# Side-chain preferences of a minibinder against a cysteine-rich VLP domain-containing protein

The target was a cysteine-rich VLP domain-containing protein from Rhodobacterales, and the sequence used may represent a single domain of it.

Target sequence: MTHAAQPRLANALPVRNVPQEALLRLDLEPFHVAAEPQLSACPMGETGICRNPFCSARFVPVRPHQLYCSAACRKSDDQEFRAVGLRAAPALLAWQMGRYAPKGTALADLSRAGRNYYSALAAQWLRDRRRRMHLAEELR

The site lay mainly along the target's C-terminal helix and included Q124, D128, R131, R132, H134, L135, A136, E138 and L139. The terminal R140 and the loop residues F54, C55 and A57 completed it.

The binder was a minibinder of 93 residues, which in its starting form could not be placed on the target with confidence.

Starting sequence: GIEFENPKTPEEAIEIMKRFARGGREATSPEEIDQLERDLKRFQIVFNKFAREYRAAVGNISDEDEMILQVIAIFFGNIFKRYRETREALRRQ

Each step made one mutation in the working design, meaning the highest-ranked sequence up to that point, and was judged against it. Everything said here about binding, structures and outcomes alike, comes from computational prediction and not from measurement.

## Helix 1 and helix 3 along the target's C-terminal helix

The first step was I14->Y, in helix 1 of the binder. Because the starting pose was uncertain, no contacts could be assigned to the isoleucine. The variant ranked far better and became the working design. Y14 packed against target L135 and L139 and formed a hydrogen bond to the backbone of L135. Tyrosine combines a broad ring, suited to covering exposed leucines, with a hydroxyl that can make a directional bond, and this pairing probably helped to settle the binder in one orientation.

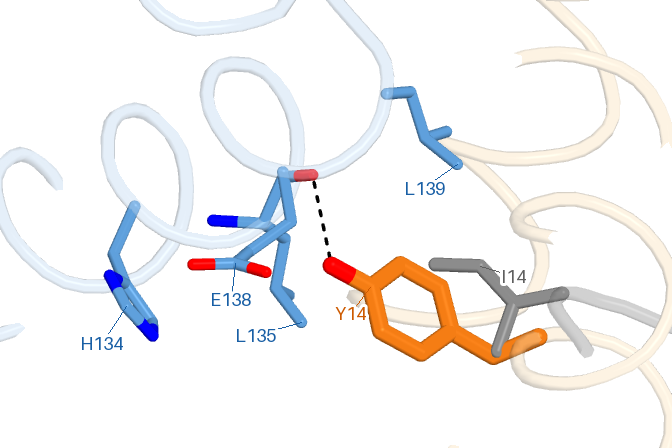
Close-up of I14->Y with target H134, L135, E138 and L139, showing the old side chain in gray, the new one in orange and target residues in blue. In every panel, a dashed line is a polar contact in that particular model; the text follows the consensus of the predictions, so the two can differ.

Y14->E then put a carboxylate in place of the ring that lay against target L135 and L139. This design ranked far worse, and the tyrosine stayed. With glutamate, the binder no longer had a reliable position on the target. A charged group is a poor partner for leucines, and the nearby target E138 may have repelled it as well.

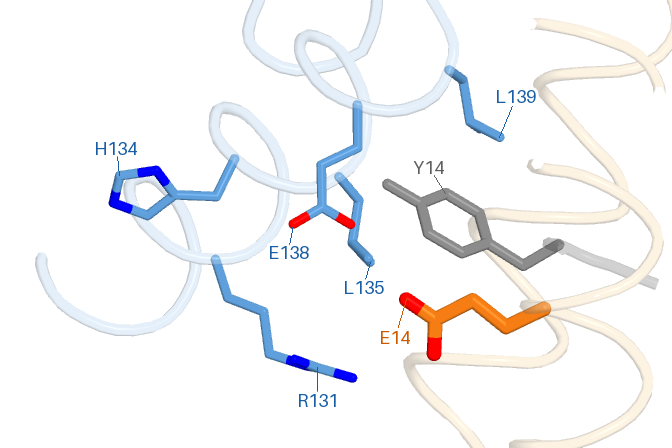
Y14->E beside target R131, H134, L135, E138 and L139.

In helix 3, binder E64 formed a salt bridge with target R131, and E64->D shortened it by a methylene group. The ranking was essentially unchanged, so E64 was retained. Aspartate made the same salt bridge. The long, flexible arginine could presumably meet an acid of either length.

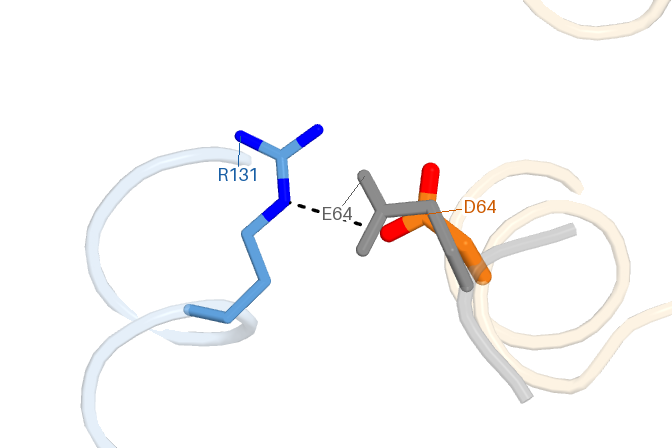
E64->D shown with target R131.

With Y14->L, an aliphatic side chain replaced the tyrosine that packed against target L135 and L139 and bonded to the L135 backbone. The variant ranked lower and was set aside. Leucine touched L139 but lost both the packing and the hydrogen bond at L135. Elsewhere, binder K18 gained packing and a salt bridge with target E138, while binder R82 lost its hydrogen bond to the backbone of target R140. Hydrophobic character alone seemed to supply only part of what tyrosine offered, and the new charge pair apparently did not make up the difference.

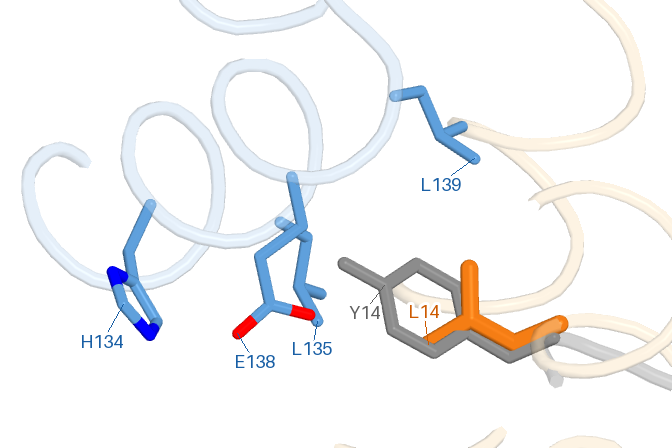
Y14->L with target H134, L135, E138 and L139.

## The surface around target F54 and L139

Binder I74, in helix 3, rested against F54 in the target's loop. The mutation I74->K ranked about level with the working design and was not carried forward. Lysine also packed against F54. Its methylene groups can lie along an aromatic ring while the amine stays in water, which may explain why a charge was tolerated here.

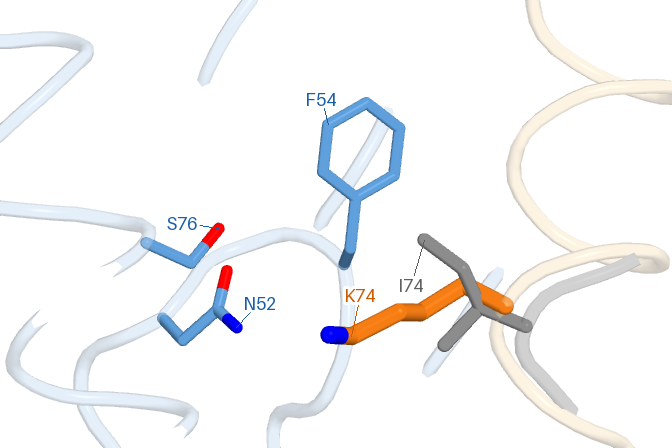
I74->K near target N52, F54 and S76.

K18->G removed a helix 1 side chain that lay against target L139. The result ranked worse, and K18 was kept. Glycine made only glancing contact with L139. The lost cover over that leucine was one likely cause, although glycine also tends to destabilize helices, and this step could not separate the two effects.

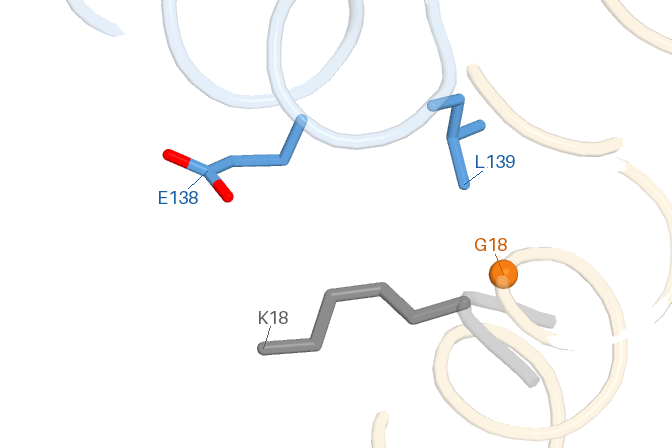
K18->G alongside target E138 and L139.

Binder Q70, a helical turn from I74, also packed against target F54. After Q70->R the design ranked neither clearly higher nor lower, and glutamine remained. Arginine preserved the contact with F54. As at position 74, a long side chain could apparently meet the ring without its charge either helping or interfering.

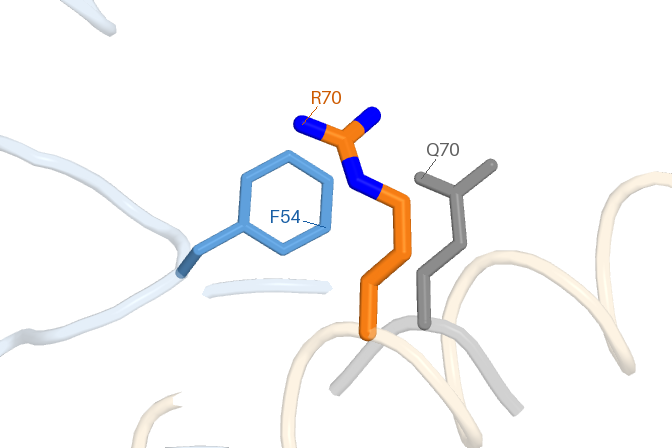
Q70->R shown with target F54.

The next step, V71->Y, concerned a binder valine that touched target F54, L135 and A136, where the loop met the C-terminal helix. The variant ranked far lower and was dropped. No dependable pose was obtained, so the tyrosine's contacts could not be read. Given the valine's enclosed setting, a large, rigid ring probably could not fit without pushing helix 3 away from the target.

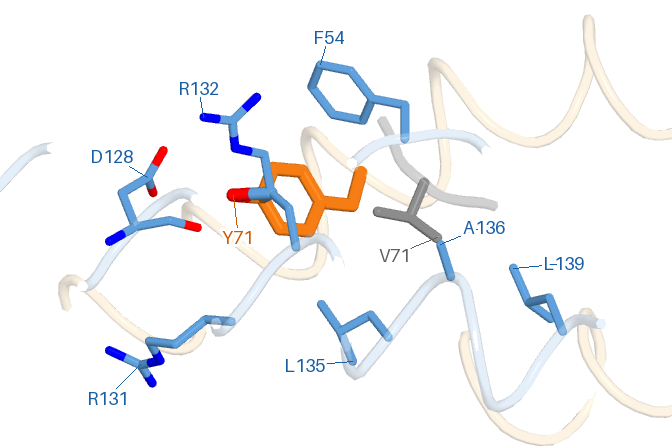
V71->Y among target F54, D128, R131, R132, L135, A136 and L139.

V71->M replaced the same valine, set among target F54, L135 and A136, with a longer, unbranched side chain. It ranked about the same as the working design, which kept V71. Methionine held those contacts and also reached target R132. Binder K18 gained a salt bridge with target E138, but binder I68 lost its packing against target L135, as did binder Q70 against target F54. A flexible nonpolar chain could apparently adapt to this space where tyrosine could not, with the gains and losses perhaps offsetting each other.

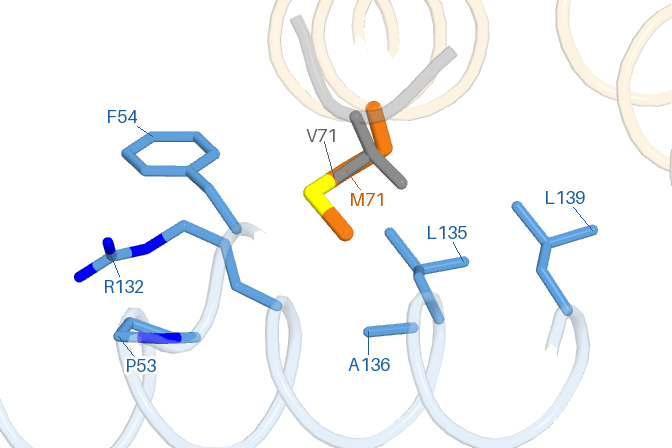
V71->M among target P53, F54, R132, L135, A136 and L139.

Methionine was also introduced through I74->M, where the binder's isoleucine lay against target F54. The ranking hardly moved, and the isoleucine stayed. M74 packed against F54 just as isoleucine and lysine had, suggesting that this contact depended little on side-chain shape.

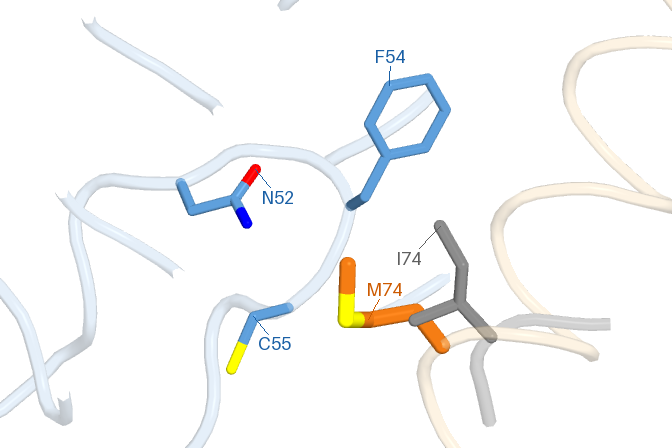
I74->M with target N52, F54 and C55.

Binder F75 contacted target C55, A136 and L139, and F75->V exchanged its aromatic ring for a small branched side chain. This variant ranked far higher and became the working design, now carrying Y14 and V75. Valine packed only against L139, so the contacts alone did not explain the gain. One possibility is that phenylalanine had crowded the space between the target's loop and helix, and that valine allowed helix 3 to seat more comfortably. A side chain that touches more of the target does not necessarily fit it better.

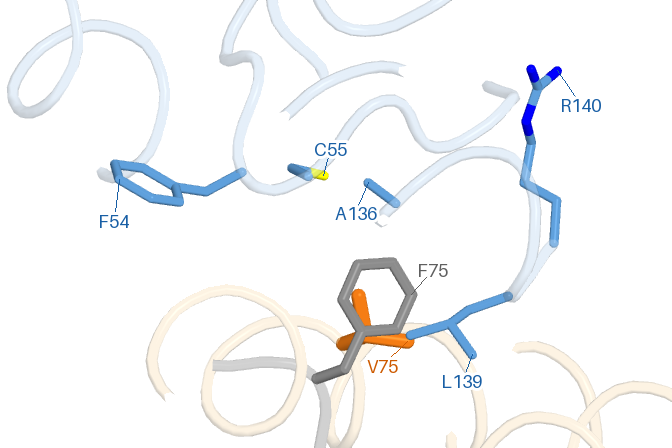
F75->V with target F54, C55, A136, L139 and R140.

## Helix 1 against the target leucines

In this new background, binder Y14 still packed against target L135 and L139 and bonded to the L135 backbone. The mutation Y14->V ranked far worse and was not kept. Valine touched only L135, without the hydrogen bond, and binder M17, K18 and A21 all lost their packing against target L139. New contacts appeared between binder K18 and target E138, and between binder V71 and target R132.

The pattern suggested that tyrosine helped to hold a whole stretch of helix 1 over L139. Isoleucine, glutamate, leucine and valine all lack its ring and its long reach to the backbone, and each had ranked below it.

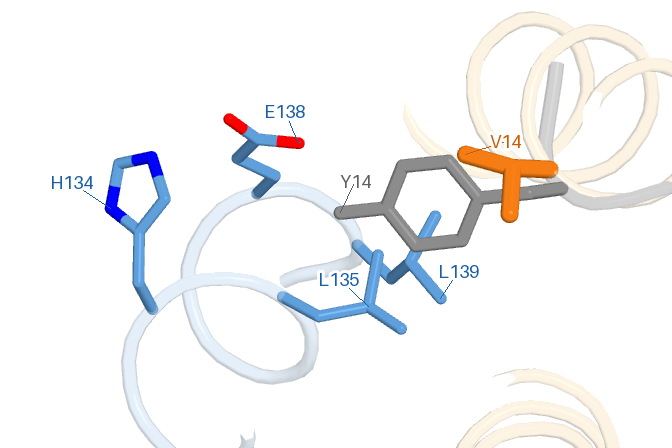
Y14->V beside target H134, L135, E138 and L139.

## The binder's loop and the length of helix 3

G59->F altered a binder loop residue that had no persistent contact with the target. The ranking showed no real change, and glycine was retained. Phenylalanine likewise found no lasting partner, probably because the position lay too far from the target for even a large side chain to matter.

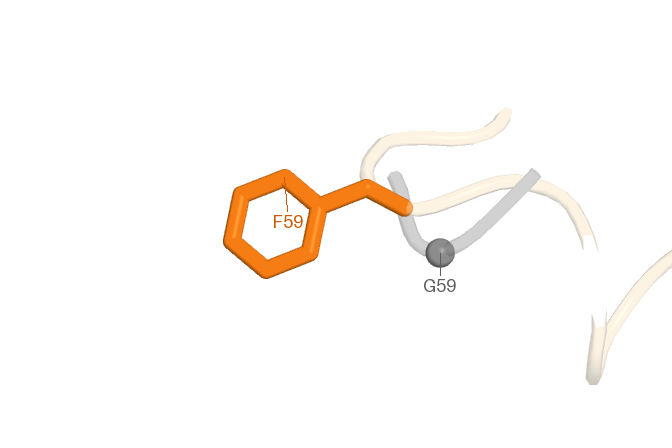
G59->F, with no target residue near enough to be drawn.

Binder R82, toward the C-terminal end of helix 3, only brushed target L139 and R140 in the working design. Truncating it with R82->A gave a similar rank, and the arginine was left in place. Alanine made no consistent contact with the target. The arginine's marginal contacts therefore seemed to contribute little in this background.

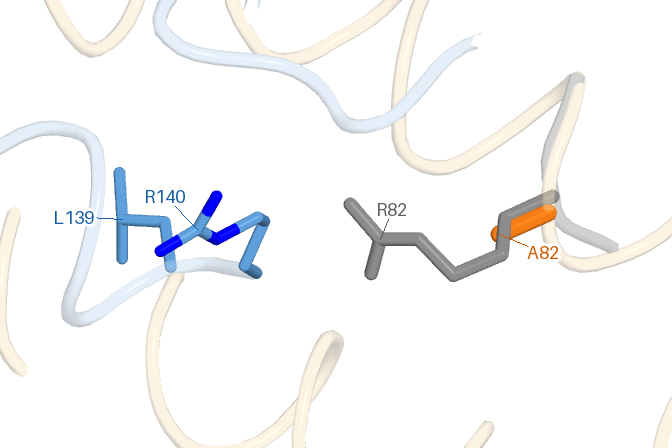
R82->A shown with target L139 and R140.

I74->M was then tried again, this time next to V75, where the binder's isoleucine touched both F54 and C55 of the target. The variant ranked on a par with the working design and was not adopted. Methionine kept both contacts. The tolerance of position 74 thus appeared to hold whether its neighbor was phenylalanine or valine.

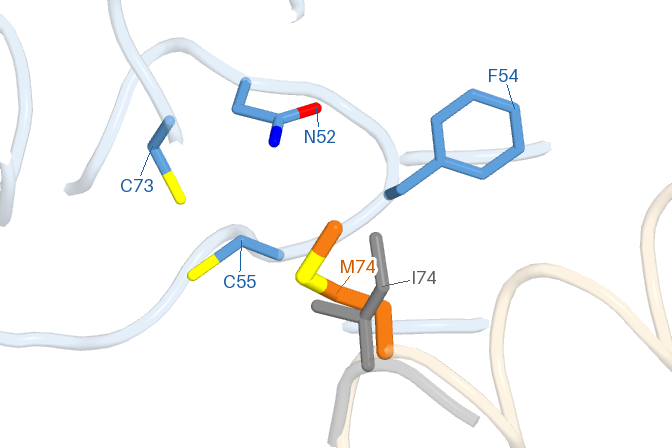
I74->M with target N52, F54, C55 and C73.

D63->K reversed a charge near the start of helix 3, where the binder's aspartate only grazed target H3. The variant ranked better and was carried forward. K63 formed a salt bridge with target D128. The gain plausibly came from placing a long, positive side chain within reach of that acid, which the aspartate may have repelled. Together with the pairing of binder E64 and target R131, this matched adjacent binder residues to opposite charges on the target helix.

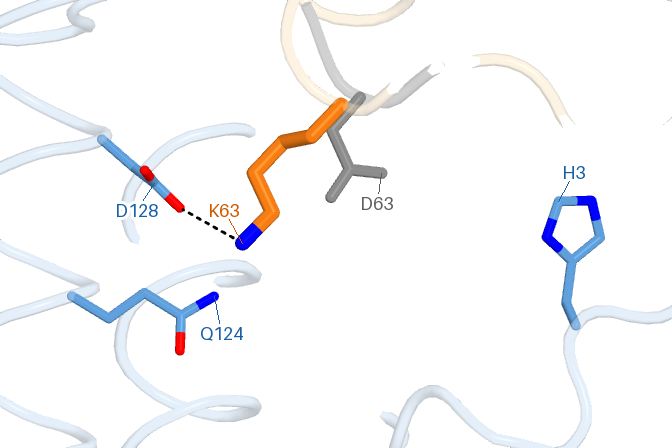
D63->K with target H3, Q124 and D128.

## The interface as a whole

The best design overall carried I14->Y, F75->V and D63->K. It ranked far better than the starting design, and its interface was predicted with confidence.

Final sequence: GIEFENPKTPEEAYEIMKRFARGGREATSPEEIDQLERDLKRFQIVFNKFAREYRAAVGNISKEDEMILQVIAIVFGNIFKRYRETREALRRQ

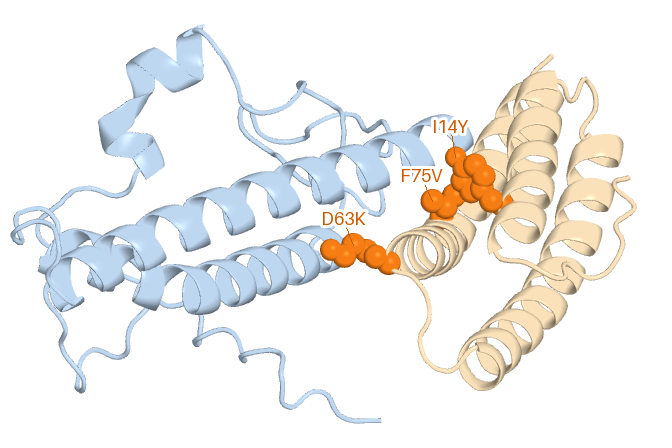
The whole final complex, with the target in pale blue, the binder in pale orange and the side chains that differ from the start as orange spheres.

In this model, binder Y14 covered target L135 and L139 and bonded to the L135 backbone. Binder M17, K18, A21 and V75 also gathered around L139, and binder I68 met L135. Along helix 3, M67 lay against target D128, R131 and R132, while V71 touched target F54, R132, L135 and A136. Binder Q70 and I74 rested on target F54, with I74 also reaching C55.

Polar contacts flanked this largely hydrophobic center. At one end were the salt bridges of binder K63 and E64. At the other, binder R25 hydrogen-bonded to the backbone of target R140, while binder R82 bonded to the backbone of target L139 and packed against R140. Binder M17, A21, R25, M67 and I68 were never mutated, so their importance could only be inferred from the model.

The predictions favored a binder that covered target L135 and L139 without crowding the space beside the target's loop. That meant tyrosine at binder position 14, lysine over glycine at 18, a small or flexible nonpolar residue at 71, and valine over phenylalanine at 75. They also favored lysine at 63, opposite target D128, and accepted either acid at 64, opposite target R131. Binder positions 59, 70, 74 and 82 tolerated the substitutions tried. For predicted binding, the choices to avoid were an aliphatic or acidic residue at 14, glycine at 18, aspartate at 63, and a bulky aromatic ring at 71 or 75.